# Designing a minibinder against O-methyltransferase 3

A tryptophan stands out on one helix of O-methyltransferase 3 from Lamiales, in a site rich in aromatic and methionine side chains. The starting design, a 69-residue minibinder, lays two helices and their connecting loop across this surface.

Target sequence: MERVNQEQSSELLEAEARIWNLVFNHINSMSLKCATELGIPDVIHKHGGHMTLTELLDALPGVDKTKADCVYRLMQILVHSGFFVLEKIDSSSNYEEGYSLTSASRLLVGDHPFSMKPFVLCQLDPILTEPWQQLGRWFQNTEEHTAFQTANNGMSFWEQKERNPRFSHLFDQSMASDSPMVADVIT

Starting binder: HHPGGLSEAQIQRTIEQLERALLQVEFIEKVEFGISDNPDDVPPDNREPAAYYRKIESTLKLAIEYLRQ

Predicted starting complex, target first:
């Protein structure tokens, strides 16, 4: 009797975990956007090795130092997602941990010849993510609008791009970028 | 033999990630911009995002094909 309930309980745990993972995916993508915007891959790259949290905070202009614990938590998510490695540094009697890049975050360095930094910032810009907040409304909408138009009061992509020089520049940078996969592996 | 450091399991996982991304790009094209598989049906105001996402789509398809060799 309890063994049958254990199988049902395991199935329920898997089902709940699946929901949790999907619901919180937006935190993963926004954490990536945040680290990319703040230039975290760029400053670690410039440092040339591992960076302690204190060194990282000192290198991030405009970051409020009272939020150090929040930066640590941001980096925990990104280490778990495979964008950084946190390694123990035993250089003296003080044990410290330092962050280094992975192959994935190396592609987010702005100076990289095939940087994906513009892609991340463009795809996760509010102009391109807001239509997905409107997805349910769009499915129920009887008008001949795209989801982009639904989120933009009927404006087309071209109109929004003309009205928003910041987004227009970001989109153009992303569109001009060559794929690392095509440039390095396939060709 | 598999030179270059990816195991067969890692290769399969990468293919699955790229296939998922391809589904997502196709969903973006259809839903956000009304872009179909027919190049003649691209709304004039969405020519730039059509070119953009079709380049990504082509890249994903080539990468999947490469990994399956």
């Amino acid at each position: 009797m309890e063994r049958v309930n254990q199988e049902q309980s395991s199935e329920l745990l898997e089902a709940e975990a699946r929901i949790w993972n999907l619901v919180f995916n937006h935190i993963n993508s926004m954490s990536l956007k945040c680290a990319t915007e703040l230039g975290i891959p760029d400053v670690i790259h410039k440092h040339g090795g591992h960076m302690t949290l204190t060194e990282l905070l000192d290198a991030l202009p405009g970051v409020d130092k009272t939020k150090a614990d929040c930066v640590y938590r941001l980096m925990q998510i990104l280490v778990h997602s495979g964008f950084f490695v946190l390694e123990k540094i035993d250089s003296s009697s003080n044990y410290e941990e330092g962050y280094s890049l992975t192959s994935a975050s190396r592609l987010l360095v702005g100076d990289h010849p095939f940087s994906m930094k513009p892609f991340v910032l463009c795809q996760l810009d509010p102009i391109l993510t807001e239509p997905w907040q409107q997805l349910g409304r769009w499915f129920q909408n009887t008008e001949e609008h795209t989801a982009f138009q639904t989120a933009n009061n009927g404006m087309s992509f071209w109109e929004q791009k003309e009205r928003n020089p910041r987004f227009s520049h970001l989109f153009d940078q992303s569109m001009a970028s060559d794929s690392p996969m095509v440039a390095d592996v396939i060709t | 033999h598999h030179p270059g450091g990816l195991s067969e399991a890692q290769i399969q996982r990468t293919i699955e990630q790229l296939e998922r991304a391809l589904l997502q790009v196709e969903f973006i094209e259809k839903v956000e911009f009304g872009i179909s598989d027919n190049p003649d049906d691209v709304p004039p105001d969405n020519r730039e995002p059509a070119a953009y996402y079709r380049k990504i789509e082509s890249t994903l398809k080539l990468a999947i094909e490469y990994l399956r060799q």

All structures and binding effects described here, however plausible, are computed predictions and not measurements.

Residues numbered up to 69 belong to the binder, and those above 100 to the target. Helix 1 of the binder covers that tryptophan, Trp132, the loop reaches Phe157 and Trp158, and helix 2 runs from Lys161 past Phe171 and Met175 to Val185. Each round modifies the template, the best design so far, and is compared with it.

## Round 1: A63P

A63P, late in helix 2, ranks lower than the template. Ala63 only grazes Met181 and Ile186, yet the proline variant has no reliable binding pose. Proline lacks the amide hydrogen that a helix needs, so it probably distorts this stretch.

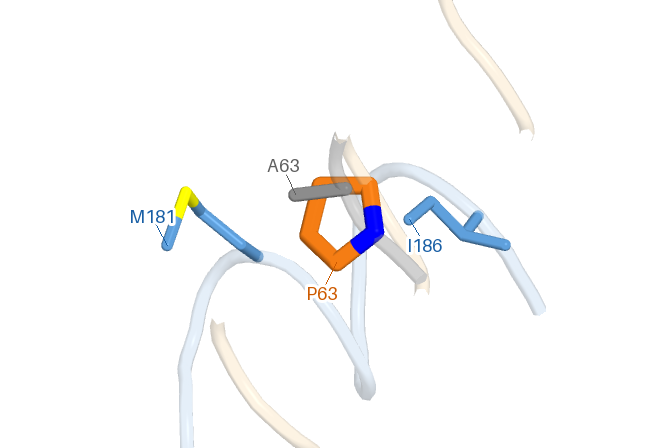
A63P is shown near Met181 and Ile186, with the old side chain gray, the new one orange and target residues blue. The close-ups each come from a single predicted structure, whose polar contacts are dashed; the text follows the consensus of the predictions, so the two can differ.

## Round 2: L18M + E48D + I56V + L62M

Together, L18M + E48D + I56V + L62M rank lower. In the template, Leu18 rests on Met181, Glu48 forms a salt bridge with Lys161, and Ile56 and Leu62 skim Phe119 and Ile186, respectively. The variant cannot be placed with confidence. The shorter aspartate may struggle to reach Lys161, but any of these conservative changes could contribute.

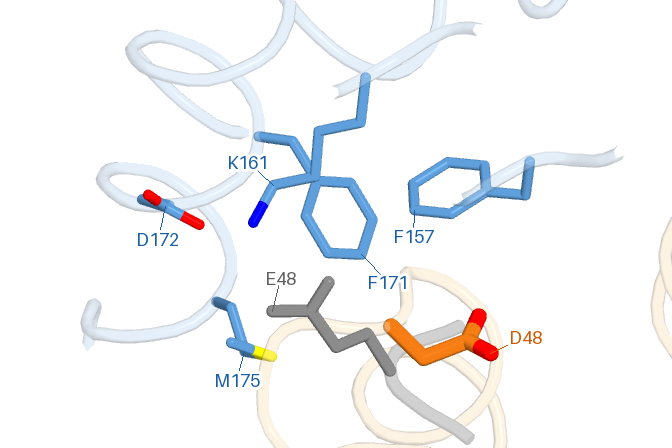
E48D is overlaid on the template's pose near Lys161, Phe171 and Asp172.

## Round 3: P3A + P49I

P3A + P49I ranks higher and becomes the template. Position 3, in the N-terminal tail, makes no lasting target contact before or after. Early in helix 2, Pro49 touches Phe157, whereas Ile49 reaches Phe171 as well. Nearby, Asp45 gains a backbone hydrogen bond with Trp158, though it also nears the like-charged Glu159, and Glu48 meets Met175. Fuller packing against the aromatic rings is the likely benefit, although the changes are not tested separately.

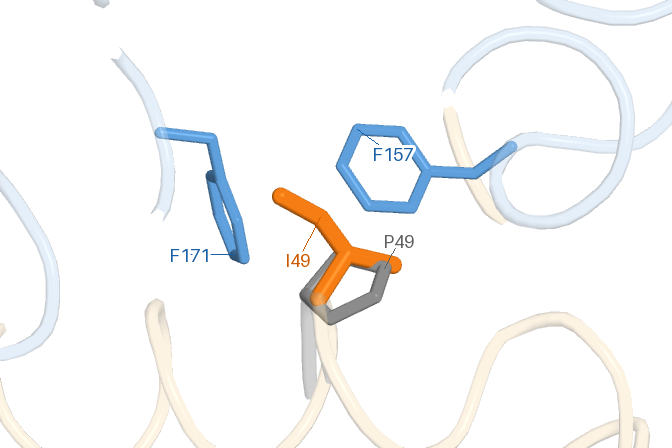
P49I is shown with Phe157 and Phe171.

## Round 4: E32K + F33H + D45T + K55I

The combination E32K + F33H + D45T + K55I ranks far lower. Each replaced residue has a role: Glu32 lies against Pro131, Trp132 and Phe148, Phe33 covers Phe148 and Phe157, Asp45 hydrogen-bonds to Ser156, and Lys55 to the Ser177 backbone. No dependable pose emerges. The changes put a positive charge and a more polar ring against an aromatic patch while disturbing polar links, so the cause cannot be singled out.

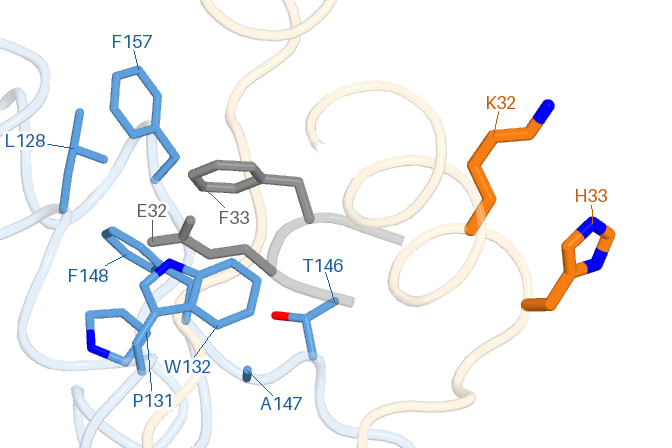
E32K and F33H are overlaid on the template's pose near Pro131, Trp132, Phe148 and Phe157.

## Round 5: Y52K

Y52K alone ranks far lower. Tyr52, on helix 2, sets its ring against Phe171, Ser174 and Met175 and hydrogen-bonds to Gln123 and Ser174. With lysine, the pose becomes uncertain. A flexible, charged chain is probably a poor substitute in a spot that suits both a broad ring and a hydroxyl group.

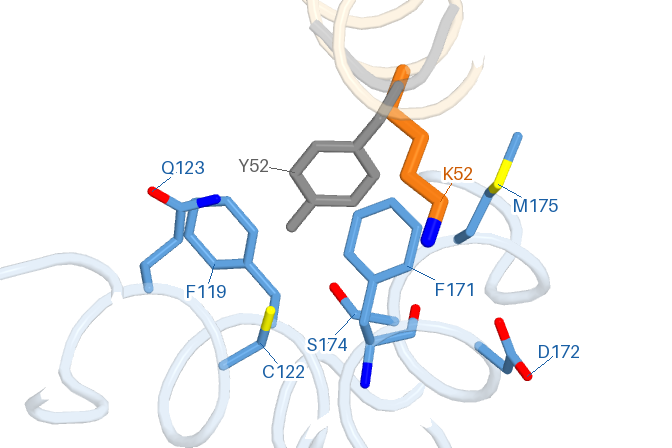
Y52K is overlaid on the template's pose among Gln123, Phe171, Ser174 and Met175.

## Round 6: I56M

With I56M, the design ranks far lower. Ile56, a helical turn beyond Tyr52, only brushes Phe119, and the methionine variant has no trustworthy pose. So light a contact does not explain the drop. Isoleucine's particular shape may matter for the binder's own packing.

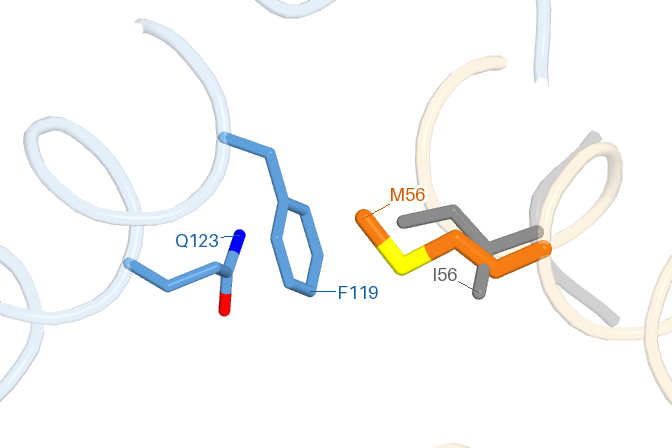
I56M is shown near Phe119 and Gln123.

## Round 7: E32M

E32M ranks far higher and is carried forward. At the end of helix 1, Glu32 hydrogen-bonds to Trp132 but holds a charge among the largely nonpolar Pro131, Trp132 and Phe148. Met32 gives up that bond, keeps the packing and the backbone bonds to Thr146 and Phe148, and adds contact with Ala147. Elsewhere, Phe27 reaches Leu135 and Lys55 bonds to the Met175 backbone, while Glu48 leaves Met175.

Methionine probably suits this pocket because it fills it without the cost of stripping water from a carboxylate. A hydrogen bond need not repay that cost.

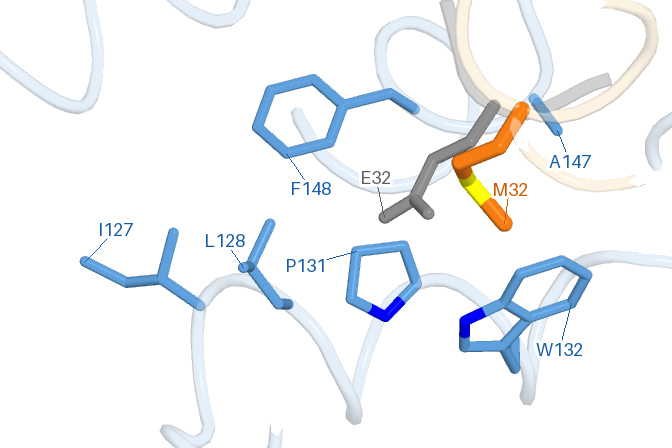
E32M is shown among Pro131, Trp132, Ala147 and Phe148.

## Round 8: R20E + A21S + S36P + L62A

R20E + A21S + S36P + L62A ranks higher and supplies the next template. Positions 20 and 21 in helix 1 and 36 in the loop have no persistent target contact in either design, and Ala62 loses the leucine's faint touch on Val182. Glu48 gains packing against Lys161, while backbone bonds from Val31 to Ala147 and from Met32 to Thr146 disappear. These contacts do not account for the improvement. A loop stiffened by proline is one untested possibility.

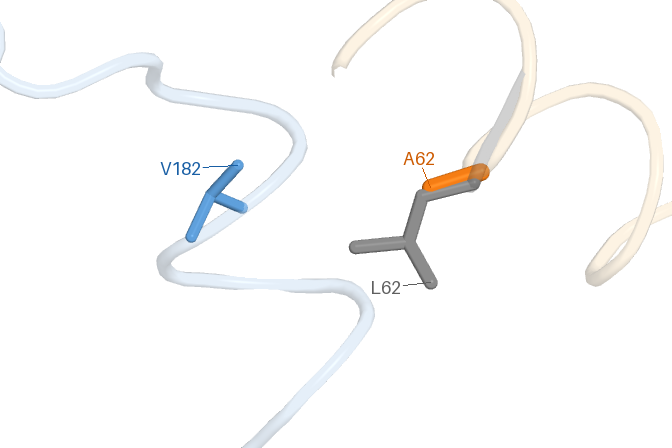
L62A is shown beside Val182.

## Round 9: G34H + I49Y

The pair G34H + I49Y ranks lower. In the loop, His34 lies against Thr146, which glycine hardly reaches, and Tyr49 retains contact with Phe157 and Phe171. Asp45, however, loses its hydrogen bond to Ser156 and its packing against Ser156 and Trp158. Either bulkier residue could be displacing the loop.

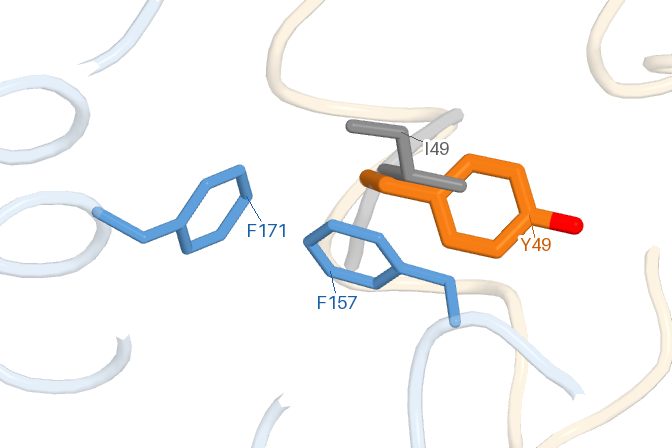
I49Y is shown with Phe157 and Phe171.

## Round 10: V31I + M32L + I49E + K55F

V31I + M32L + I49E + K55F ranks far lower. Ile31 still meets Trp138, and Leu32 keeps methionine's packing partners, though it loses a backbone bond with Ala147. Glu49 sets a charge beside Phe157 and no longer reaches Phe171. Phe55 cannot make lysine's hydrogen bonds to the Met175 and Ser177 backbones and leaves the interface, and Asp45 parts from Ser156. The losses on helix 2 look most costly, but none is isolated.

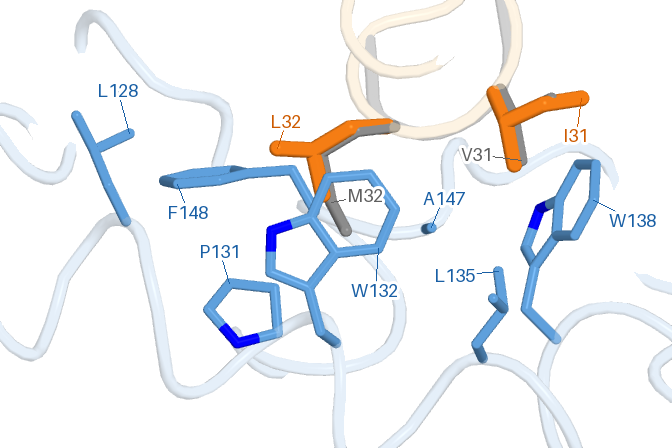
M32L and V31I are shown near Pro131, Trp132, Trp138 and Phe148.

## Round 11: F27V + A51L + Y53W + A63E

Combining F27V + A51L + Y53W + A63E gives a design that ranks far lower. Val27 keeps Trp132 but loses Leu135, and Leu51 lacks alanine's slight contact with Met175. Trp53 stays against Gln123 without tyrosine's hydrogen bond. Glu63 trades Met181 for Ile186, bringing charge to a hydrophobic surface. New contacts, Val31 with Phe139 and a Lys55 salt bridge with Asp178, evidently do not compensate.

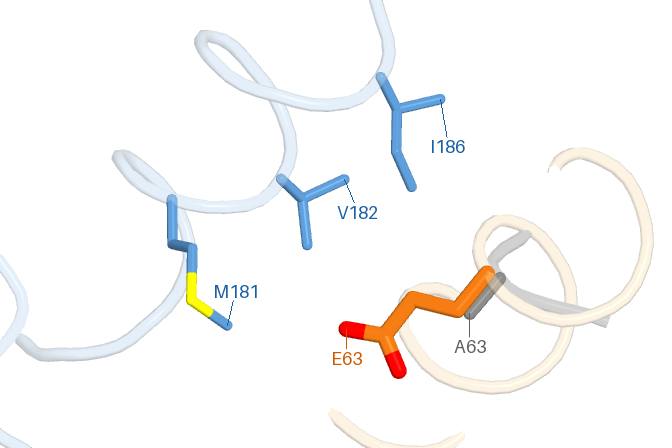
A63E is shown near Met181, Val182 and Ile186.

## Round 12: Y66R

Y66R ranks about level with the template, which is retained. Near the end of helix 2, Tyr66 leans on Val185, whereas Arg66 merely grazes Ile186. This peripheral packing appears to contribute little.

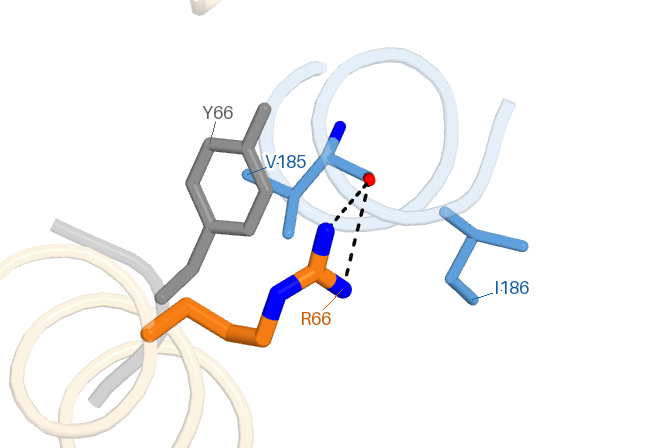
Y66R is shown near Val185 and Ile186.

## Round 13: L18F + A51V

L18F + A51V leaves the ranking essentially unchanged and is not adopted. Phe18, in helix 1, loses leucine's contact with Met181, Val51 loses the light touch on Met175, and Glu48 no longer packs against Lys161. These contacts seem dispensable, unless the changes offset each other.

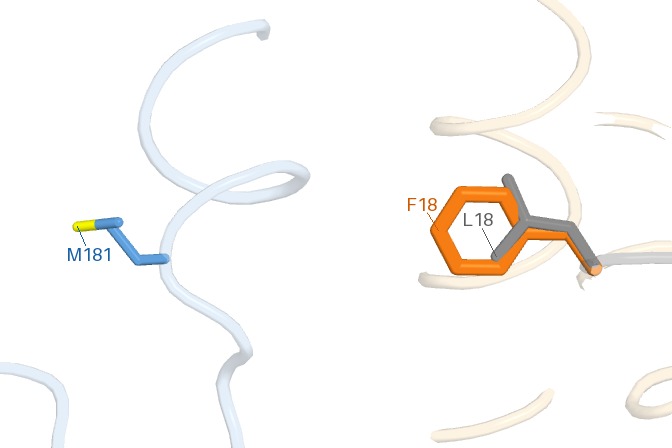
L18F is shown beside Met181.

## Round 14: Y66T

With Y66T the design ranks much the same, so the template stays. Threonine only skims Val185, where tyrosine makes fuller contact. As with arginine, losing the ring has little apparent cost.

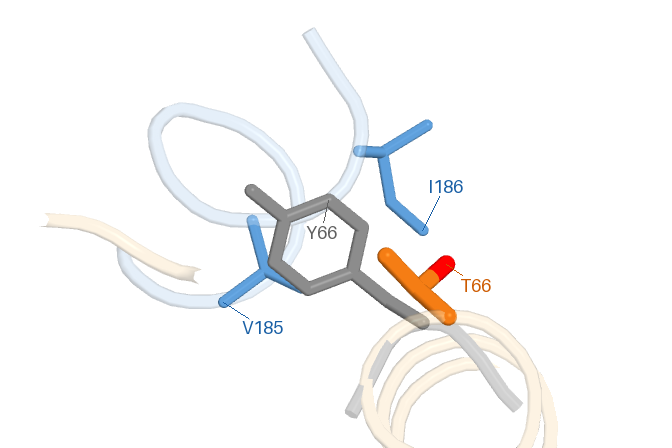
Y66T is shown near Val185 and Ile186.

## Round 15: F27Y

F27Y ranks alongside the template and does not replace it. Tyr27 holds on to Trp132 but loses Leu135. The added hydroxyl seems tolerated, and the Leu135 contact is probably secondary.

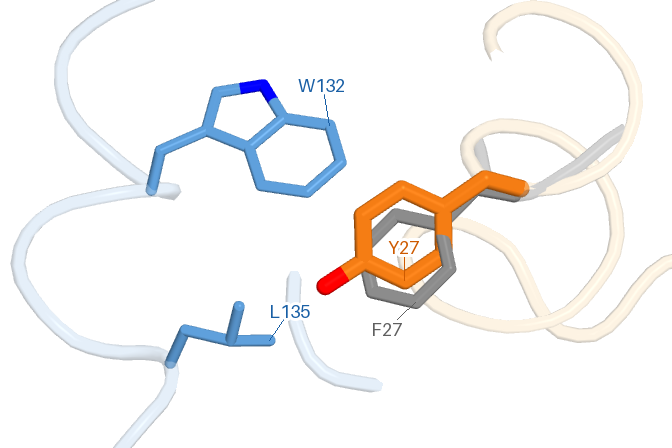
F27Y is shown with Trp132 and Leu135.

## Round 16: V31F + E48Q

V31F + E48Q ranks lower. Phe31 contacts Trp138 just as valine does, with no new partner to show for its bulk. Gln48 remains against Lys161 and Phe171, but neutralizing it removes the Lys161 salt bridge along with the repulsion from Asp172. The bridge may be worth more than the repulsion costs, or the ring at 31 may fit poorly.

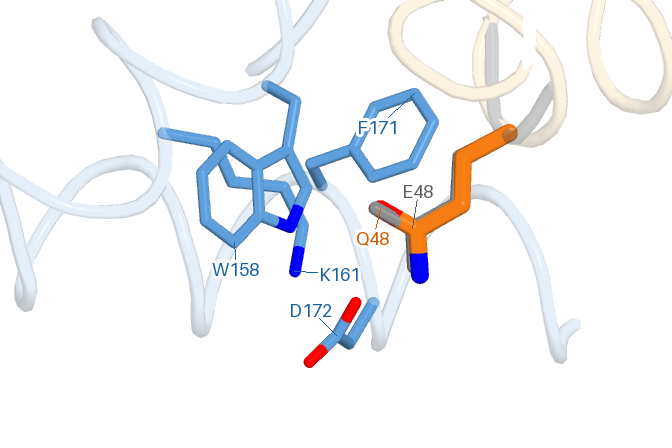
E48Q is shown near Lys161, Phe171 and Asp172.

## Round 17: M32R + D45F

The design with M32R + D45F ranks far lower. Arg32 reaches Leu128 and hydrogen-bonds to its backbone, but loses Ala147 and returns a charge to the nonpolar pocket. Phe45 only brushes Trp158, without aspartate's hydrogen bonds to Ser156 and the Trp158 backbone. Backbone bonds regained at Thr146 and Ala147 do not make up the difference. Both changes plausibly hurt.

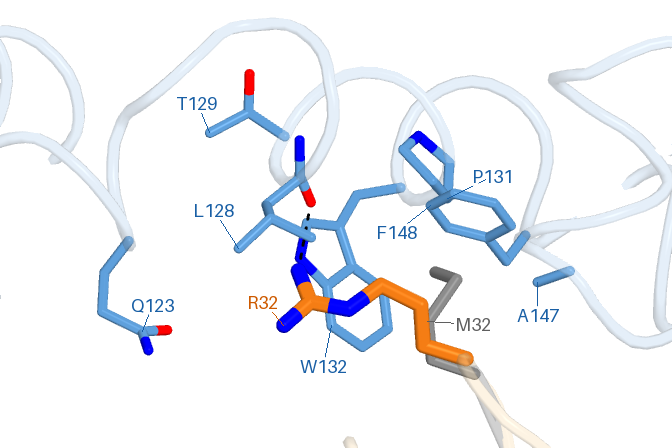
M32R is shown among Leu128, Pro131, Trp132 and Phe148.

## Round 18: Y52L + Y53V

Y52L + Y53V ranks lower. Leu52 keeps Phe171 and Met175 but loses the hydrogen bonds to Gln123 and Ser174. Val53 gives up Gln123 entirely, and Ile49 slips from Phe171. Hydrophobic packing alone appears unable to replace this tyrosine pair.

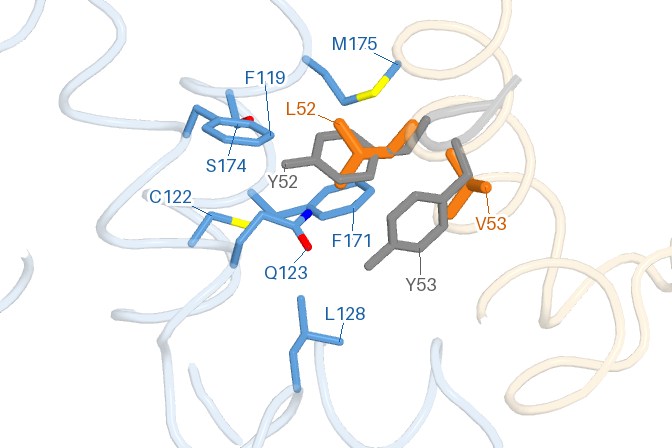
Y52L and Y53V are shown near Gln123, Phe171, Ser174 and Met175.

## The final design

The best design is the template from round 8, carrying P3A + R20E + A21S + E32M + S36P + P49I + L62A. It ranks far higher than the start, and its interface is predicted with confidence.

Final binder: HHAGGLSEAQIQRTIEQLEESLLQVEFIEKVMFGIPDNPDDVPPDNREIAAYYRKIESTLKAAIEYLRQ

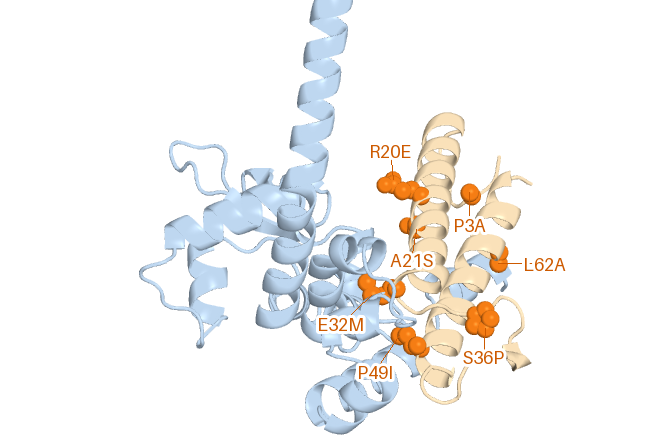
The final complex is shown with the target pale blue, the binder pale orange and side chains that differ from the start as orange spheres.

## What this target wants

The predictions favor an uncharged, hydrophobic side chain at binder position 32, with methionine the best tried, in the pocket formed by the target's Pro131, Trp132, Ala147 and Phe148. Around it, Phe27 or Tyr27 and Ile28 cover Trp132, Val31 meets Trp138, and Phe33 spans Phe148 and Phe157.

On helix 2, they favor Ile49 against Phe157 and Phe171, and Tyr52 for both packing and hydrogen bonding. Asp45 at Ser156, Glu48 at Lys161, Tyr53 at Gln123 and Lys55 at the Met175 and Ser177 backbones also look worth keeping, though they are only ever changed in combination. Position 66 is tolerant, and 18 and 51 appear to be.

The modelled results argue against charge at 32 or 52, probably at 49 too, and against proline at 63. They also favor keeping Ile56, where a slight target contact is no sign that the residue is free to change.